Student: We have a target and a starting binder, a nanobody of 113 residues. The target is a FeoA-like domain-containing protein from Chloroflexota, annotated as a ferrous iron transporter.
Target sequence: MKQESTSPSNTLPLSLTPQGETVLIEQIRGGKKMRQRLMDLGLNQGARIRIIKNEMPGPLIIAVKKDGRLALGRGMSQKIMVTLVREDNPSGEK
Starting binder sequence: QVQLQESGGGLVQPGGSLRLSCAASGTDRPLILLGWYRQAPGKERELVASIRNPRMTYYAESVEGRFTISRDNVKNTLYLQMNSLKPEDTAMYYCRDFMTGSWGQGTQVTVSS

Co-folded model of the target and the binder:
Amino acid sequence: MKQESTSPSNTLPLSLTPQGETVLIEQIRGGKKMRQRLMDLGLNQGARIRIIKNEMPGPLIIAVKKDGRLALGRGMSQKIMVTLVREDNPSGEK
Amino acid sequence: QVQLQESGGGLVQPGGSLRLSCAASGTDRPLILLGWYRQAPGKERELVASIRNPRMTYYAESVEGRFTISRDNVKNTLYLQMNSLKPEDTAMYYCRDFMTGSWGQGTQVTVSS
Repeated sequence: MKQESTSPSNTLPLSLTPQGETVLIEQIRGGKKMRQRLMDLGLNQGARIRIIKNEMPGPLIIAVKKDGRLALGRGMSQKIMVTLVREDNPSGEK
Repeated sequence: QVQLQESGGGLVQPGGSLRLSCAASGTDRPLILLGWYRQAPGKERELVASIRNPRMTYYAESVEGRFTISRDNVKNTLYLQMNSLKPEDTAMYYCRDFMTGSWGQGTQVTVSS
């Protein structure tokens, strides 16, 4: 397991994450309205989510918890900064 | 293993423009998610812009409206058009492939009067 977890240098906007990936919410860049909406959906810093569908046009579809599916608008998802959750592959960086 | 090579950096006056390129090699498959980061001396590396396809892009607030990210899938090359450059844009600029975690070696951009 990699002990030196990547800091902000490994973050990307949720709106660009490929389908099938799991991400960890690192930072929420947004105003009061968006933060309140995320809190209502249970999407706080540190939350782990899976990308179900992320194709234009249309909203980003994510899975929260085991059975929850949510549709997020592109404006909102662009302000959520995440990291890709990767198990440390024994074969290294290759 | 993906190898990334940046180019196009240099010294430019405030208000000037530069175009950075990042050539990708070492893979036959298309890269999925690419981006540009920058690191000024004594600061953390920060994401400047990223792109999945022409309709799915991201820009940091500090560069929005001034920088344009693009890619050429035939040449497997990532670009960053930087306009209206400011001294605060001075940094080493790095290309990244998010899916493999690979980094380029960087190209220096210096904006100085």
Where on the target does the binder sit?

Tutor: On a patch built largely from target loop residues Ser9 to Pro13 and Thr17 to Gln19, with Leu16 in a short helix between them. Glu21, Met81 and Leu84 come from strands, and Arg29, Asn54, Met56 and Arg86 from other loops. Much of it is greasy, with exposed backbone and a few charges around it. Binder residues are numbered straight along the chain, not by an antibody scheme. Every structure here is a model, and every effect on binding is a computed interface score, not an experiment.

Student: And what does the starting binder do there?

Tutor: In the model, its first loop places Ile32 and Leu33 against target Pro18, Leu12 and Leu16. From the second loop, Arg52 hydrogen-bonds to the backbone of target Thr17 and Asn54, while Tyr58 reaches Pro13, Met81 and Arg29. The third loop brings Arg96 to Ser9 and Asn10, Phe98 to Leu12, and Met99 to Pro18 and Glu21. Framework residues Tyr37 and Arg45 cover Ser9.

Student: First step. If we make Tyr58Phe and Arg96Tyr together, do we lose predicted affinity?

Tutor: No, we are predicted to gain it, and this pair becomes the best design so far. Phe58 gives up the hydrogen bond to target Arg29 and the Met81 contact, but keeps Pro13 and adds Leu16. Tyr96 still hydrogen-bonds to target Asn10 and now packs against it too. Aromatic rings probably suit these surfaces, though the pair came together, so neither mutation can take the credit.

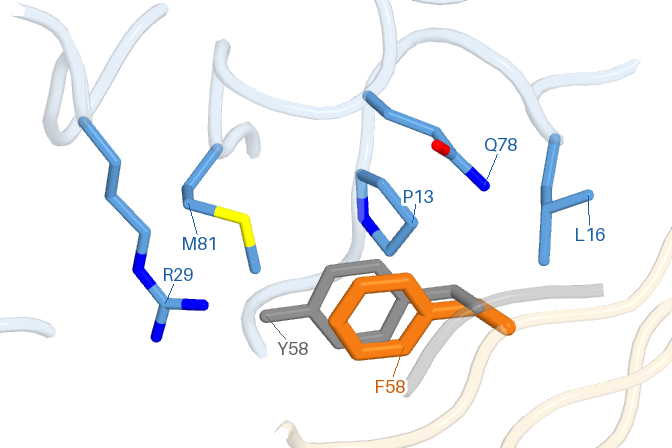
Binder Tyr58Phe, with the old side chain gray, the new one orange and target residues Pro13, Leu16, Arg29, Gln78 and Met81 blue. Dashes in these pictures mark polar contacts in a single prediction; some don't hold up in repeat predictions, and the text doesn't count them.

Student: On that design, does Leu33Phe with Phe98Asp do anything to binding at all?

Tutor: Yes, it weakens it greatly in the prediction, so the pair is dropped. Leu33 had packed on target Leu12 and Pro18, and Phe98 on Leu12. With both changed, the model finds no placement it can trust. A charged Asp98 facing greasy Leu12 is a likely problem, but the step can't separate it from the larger ring at 33.

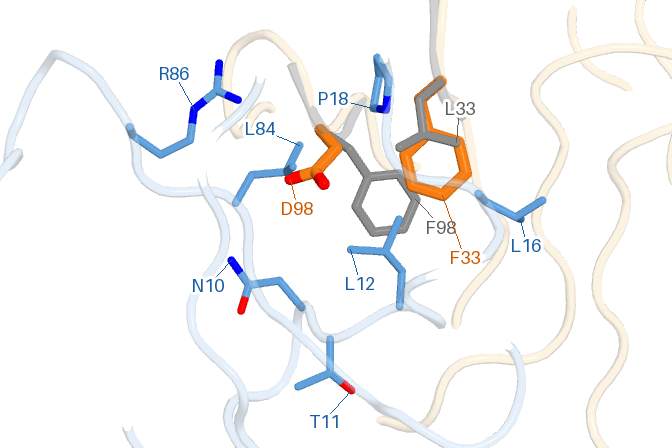
Binder Leu33Phe and Phe98Asp laid onto the earlier design's pose, near target Leu12, Leu16, Pro18 and Arg86.

Student: State whether Arg52Lys plus Phe98Arg is favourable or unfavourable for binding.

Tutor: Unfavourable, and by a large predicted margin; the best design so far is unchanged. Arg52 had been hydrogen-bonding to the backbone of target Thr17 and Asn54, and Phe98 had been packing on Leu12. The double mutant gives no reliable pose, so its contacts can't be read. Arg98 would set a positive charge against a greasy residue, but the share due to Lys52 is unknown.

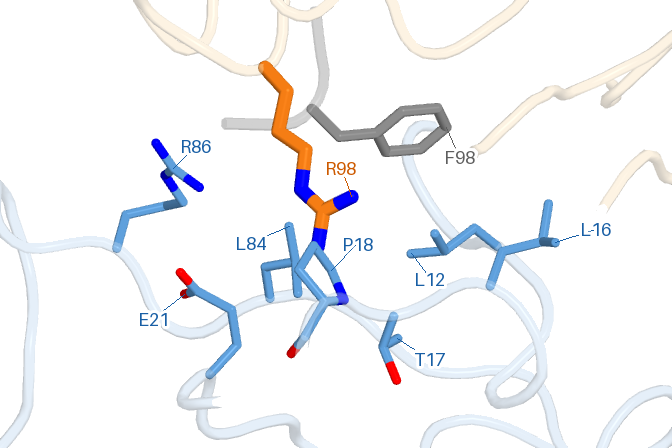
Binder Phe98Arg laid onto the earlier design's pose, near target Leu12, Pro18, Glu21 and Arg86.

Student: Would Leu33Ile strengthen how the binder grips the target? The two side chains are the same size.

Tutor: No, it is predicted to weaken the grip, plainly but not drastically, so Leu33 stays. Ile33 still packs on target Leu12 and Pro18. The changes are around it: binder Leu47 loses its contact with Leu12, and Tyr37 swaps the backbone of Asn10 for that of Ser9. The different branching may fit less well here.

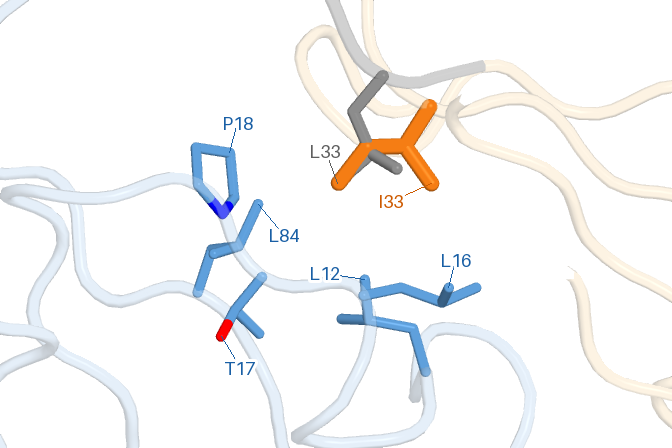
Binder Leu33Ile beside target Leu12, Leu16, Thr17, Pro18 and Leu84.

Student: I only have budget for variants that improve binding. Does Arg52His qualify?

Tutor: It doesn't; predicted binding drops sharply, and Arg52 is kept. This mutation is alone, so the loss belongs to position 52. Arg52 holds the backbone of target Thr17 and Asn54, and with histidine the model has no dependable pose. The shorter side chain probably can't serve both sites.

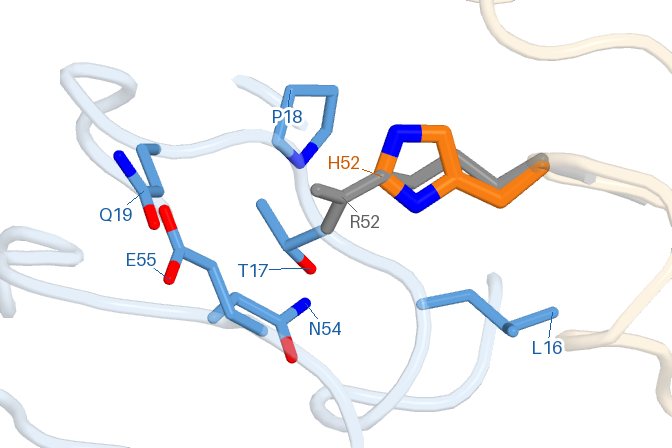
Binder Arg52His near target Leu16, Thr17, Pro18, Gln19, Asn54 and Glu55.

Student: If we make Phe58Asn and Tyr96Phe, do we lose predicted affinity?

Tutor: Yes, it falls a long way, and neither change is carried forward. Phe58 was packing on target Pro13 and Leu16, and Tyr96 was both packing on and hydrogen-bonding to Asn10. The pose is no longer credible with both altered. Asn58 is small and polar where a greasy ring had been, and Phe96 can't make the hydrogen bond. Either could contribute.

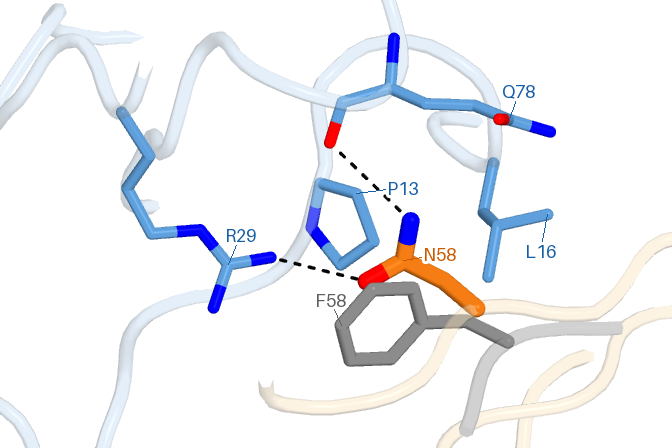
Binder Phe58Asn near target Pro13, Leu16, Arg29 and Gln78.

Student: Does Ile51Pro do anything to binding at all? That residue hardly seems involved.

Tutor: Yes, it is predicted to weaken it severely, so Ile51 remains. You're right that Ile51 makes only slight contact with target Leu16, so lost contact is a poor explanation. Proline is rigid and may disturb the shape of the second loop, which also carries Arg52. The model offers no sound pose to check that against.

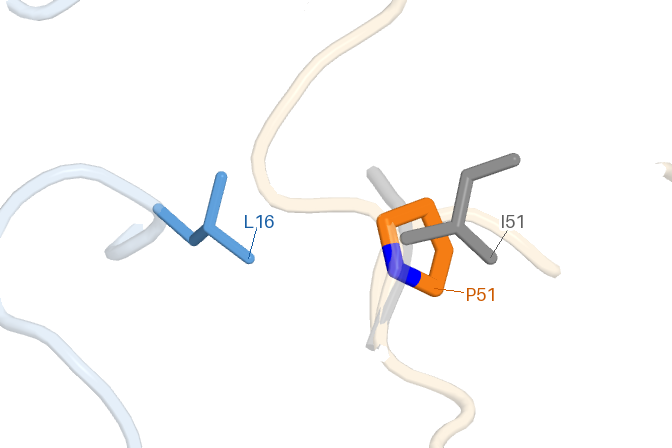
Binder Ile51Pro laid onto the earlier design's pose, near target Leu16.

Student: State whether Met99Tyr is favourable or unfavourable for binding.

Tutor: Unfavourable, a plain predicted loss, so Met99 stays in the best design so far. The local contacts would suggest otherwise: Tyr99 keeps target Pro18, Glu21 and the backbone hydrogen bond to Arg86, then adds packing on Leu84 and a hydrogen bond to Glu21. Elsewhere, Tyr37 loses its bond to the backbone of Asn10 and Leu47 its contact with Leu12. Those losses may matter, but the contacts don't settle it.

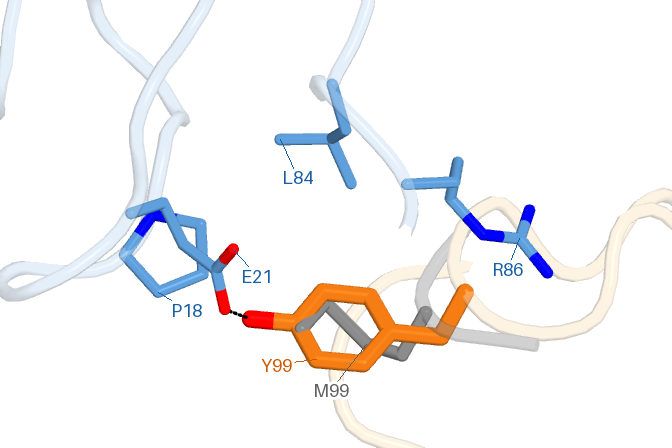
Binder Met99Tyr beside target Pro18, Glu21, Leu84 and Arg86.

Student: Would Leu33Gln strengthen how the binder grips the target?

Tutor: No, the grip is predicted to be far weaker, and Leu33 is retained. Leucine packs on target Leu12 and Pro18, both greasy. Glutamine is polar and probably poorly suited to that spot; the model can't place the mutant with any confidence.

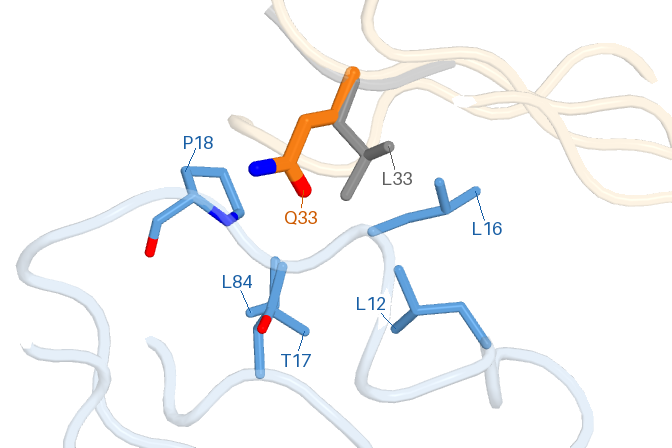
Binder Leu33Gln laid onto the earlier design's pose, near target Leu12, Leu16, Thr17, Pro18 and Leu84.

Student: I still want only variants that improve binding. Does Arg52Tyr with Gly101Lys qualify?

Tutor: It doesn't; predicted binding is much worse, and the best design so far stands. Arg52 loses its place at the backbone of target Thr17 and Asn54, while Gly101 had only grazed Arg86. Lys101 would bring a positive charge near that positive arginine, which is unlikely to help. No trustworthy pose emerges, and the two effects can't be split.

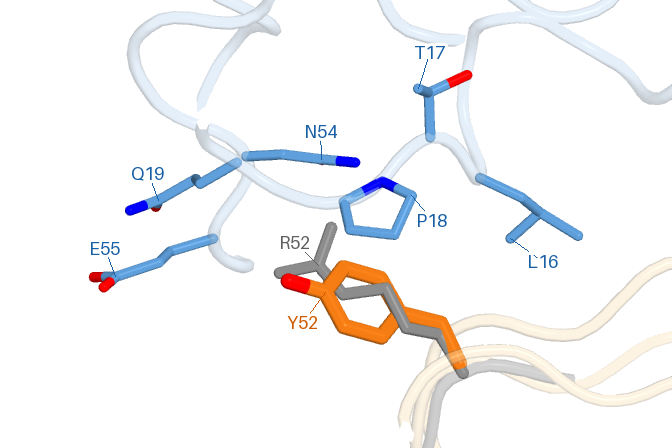
Binder Arg52Tyr near target Leu16, Thr17, Pro18, Gln19, Asn54 and Glu55.

Student: If we make Thr57Ile and Gly101Glu, do we lose predicted affinity?

Tutor: No, we gain it in the prediction, and both mutations join the best design so far. Ile57 touches target Leu16 only lightly, much as Thr57 did. Glu101 comes close to Asn10, Leu84 and Arg86, and its negative charge may suit the positive arginine. Phe58 also gains packing on Gln78, while Tyr37 stops packing on Ser9. The step doesn't show which mutation matters more.

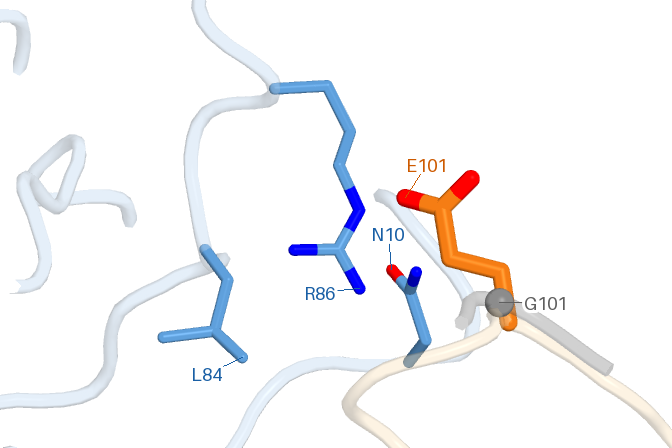
Binder Gly101Glu near target Asn10, Leu84 and Arg86.

Student: From there, does Arg52Leu with Met99Asp do anything to binding at all?

Tutor: Yes, it is predicted to weaken it heavily, and it goes no further. The binder settles in a different pose, with Leu52 packing on target Gly68 and Arg69 and Asp99 forming a salt bridge with Arg69. Arg52's hold on Thr17 and Asn54 is gone, as is Met99's contact with Glu21. With the whole pose moved, the loss can't be assigned to one residue.

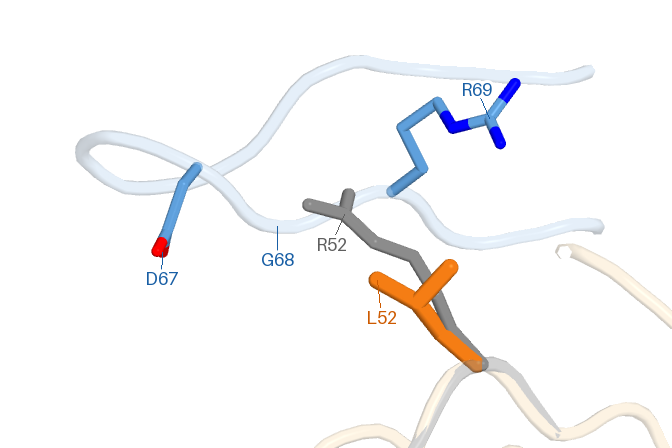
Binder Arg52Leu near target Asp67, Gly68 and Arg69, with the old binder laid onto the new pose.

Student: State whether Ser50His is favourable or unfavourable for binding.

Tutor: Unfavourable, with a large predicted loss, so Ser50 stays. Serine only brushes target Pro13 and Leu16. Histidine is much bulkier, and there may be no room for it at this close spot. The model has no convincing pose for the mutant.

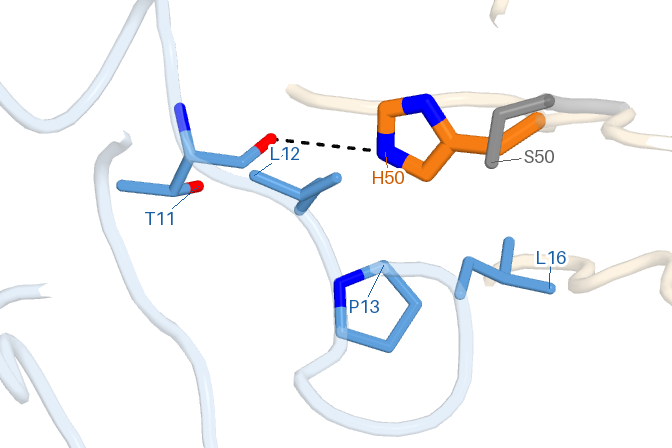
Binder Ser50His near target Thr11, Leu12, Pro13 and Leu16.

Student: Would Arg55Val and Met56His strengthen how the binder grips the target?

Tutor: No, the grip is predicted to weaken greatly, and both original residues are kept. Arg55 had packed on the target's own Met56, and Val55 makes no steady contact. His56 does gain a hydrogen bond to the backbone of target Asn54 and packs on Glu55 and Met56. But binder Arg52 loses its bond to the backbone of Thr17. The shorter Val55 may leave a gap, though the pair can't be untangled.

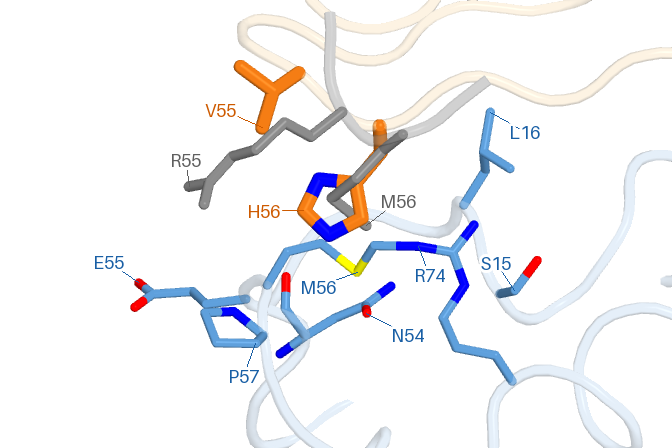
Binder Arg55Val and Met56His near target Leu16, Asn54, Glu55, Met56 and Arg74.

Student: With the same budget rule, does Phe58Trp qualify?

Tutor: It doesn't; predicted binding is flat, so Phe58 remains. Trp58 keeps target Pro13, Leu16 and Gln78, then adds Met81 and a hydrogen bond to the backbone of Gln78. Those extras bring no predicted gain, and the contacts don't say why. Another large aromatic ring is at least tolerated.

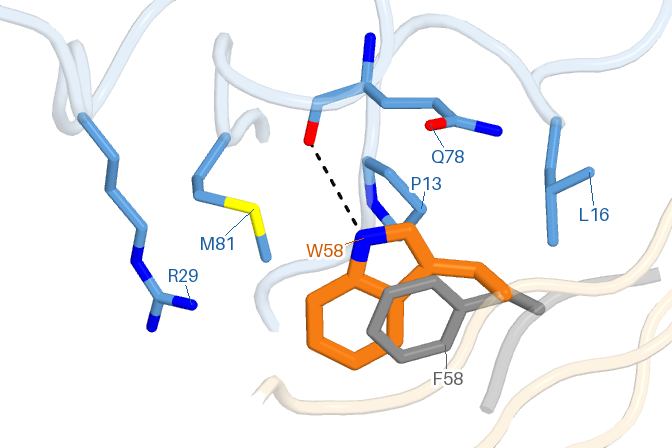
Binder Phe58Trp beside target Pro13, Leu16, Arg29, Gln78 and Met81.

Student: If we make Met99Asp by itself, do we lose predicted affinity?

Tutor: Yes, a great deal, and Met99 is kept. Asp99 gains a salt bridge with target Arg86 and keeps the backbone hydrogen bond there, but Met99's packing on Glu21 is lost. A negative charge near negative Glu21 is probably unwelcome, and the new salt bridge doesn't make up for the change.

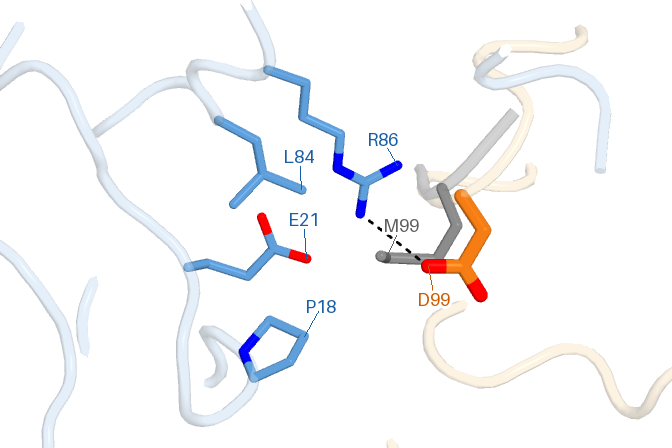
Binder Met99Asp beside target Pro18, Glu21, Leu84 and Arg86.

Student: Does Ser50Trp with Ile57Gly do anything to binding at all?

Tutor: Yes, it is predicted to weaken it strongly, and the best design so far is left as it was. Both residues had only light contact: Ser50 with target Pro13 and Leu16, Ile57 with Leu16. No firm pose comes out of the model. Trp50 is very bulky for a spot this tight, but Gly57 could also be to blame.

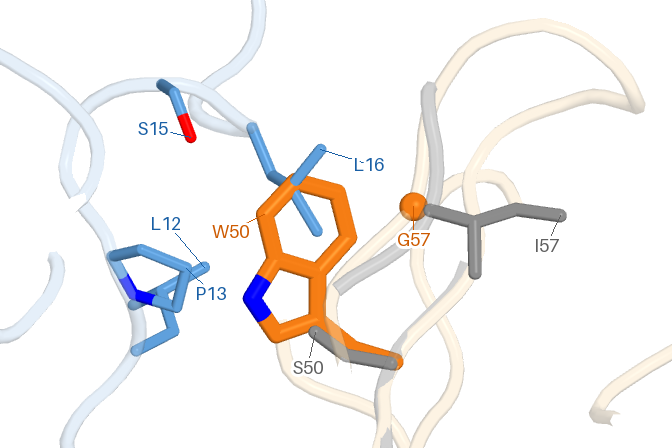
Binder Ser50Trp and Ile57Gly laid onto the earlier design's pose, near target Leu12, Pro13, Ser15 and Leu16.

Student: State whether Phe98Tyr is favourable or unfavourable for binding.

Tutor: Favourable, a plain predicted gain, and it is carried forward. Tyr98 still packs on target Leu12, as Phe98 did, so the aromatic contact survives. Nearby, Trp103 gains packing on Asn10, while Leu47 loses Leu12 and Met56 loses Asn54. That mixed exchange doesn't clearly explain the gain.

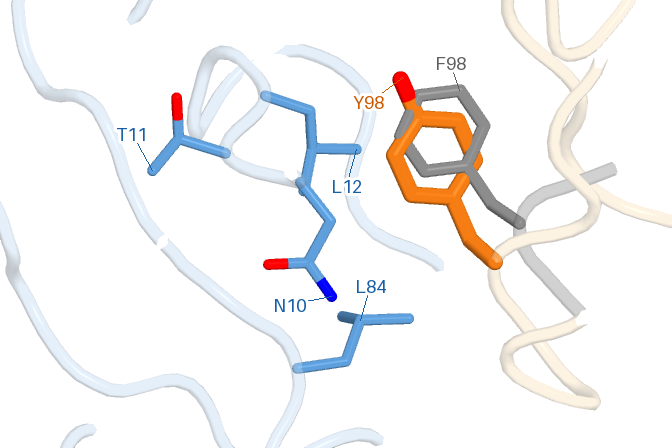
Binder Phe98Tyr near target Asn10, Thr11, Leu12 and Leu84.

Student: So which design is the overall best?

Tutor: This last one, carrying Tyr58Phe, Arg96Tyr, Thr57Ile, Gly101Glu and Phe98Tyr. It is predicted to bind far better than the start, with a confident modelled interface, though whether it really binds is unknown.
Final binder sequence: QVQLQESGGGLVQPGGSLRLSCAASGTDRPLILLGWYRQAPGKERELVASIRNPRMIFYAESVEGRFTISRDNVKNTLYLQMNSLKPEDTAMYYCYDYMTESWGQGTQVTVSS

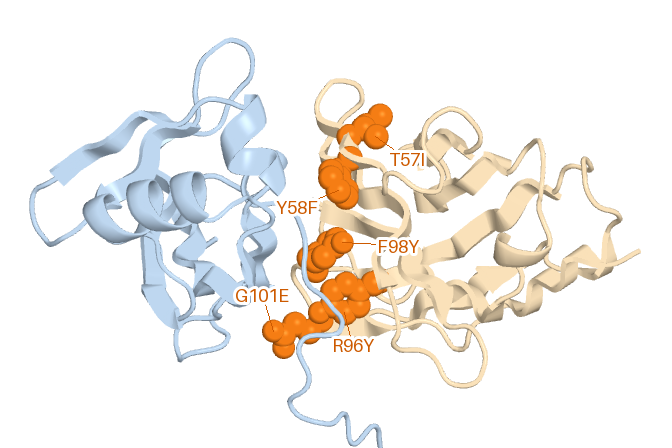
The whole final complex, with the target pale blue, the binder pale orange and the side chains that differ from the start as orange spheres.

Student: What, then, does this target want from a binder?

Tutor: The predictions favor greasy or aromatic side chains over the target's greasy patch. At 33, leucine is preferred against Leu12 and Pro18: isoleucine costs something and glutamine far more. At 58, a large aromatic ring suits Pro13 and Leu16, with phenylalanine and tryptophan about level. At 98, an aromatic ring belongs on Leu12, tyrosine ahead of phenylalanine; aspartate and arginine appear only in failed pairs, so the case against them is weaker.

Student: And the polar positions?

Tutor: Keep Arg52 for the backbone of Thr17 and Asn54. Histidine alone is predicted to be very damaging, and lysine, tyrosine and leucine all fail in pairs. Tyr96 suits Asn10, and Glu101 sits well beside Arg86, though each arrived with a partner mutation.

Student: What should I avoid?

Tutor: Avoid replacing Met99: tyrosine is predicted to be worse and aspartate much worse, even with new polar contacts. Avoid bulk at Ser50 and proline at 51, and be wary of changing Arg55 and Met56 together. Tyr37, Arg45 and Trp103 also line the modelled interface around Ser9 and Asn10, but they were never varied, so keeping them is the cautious choice. Finally, don't just count contacts: several variants here gain some and are still predicted to bind no better, or worse.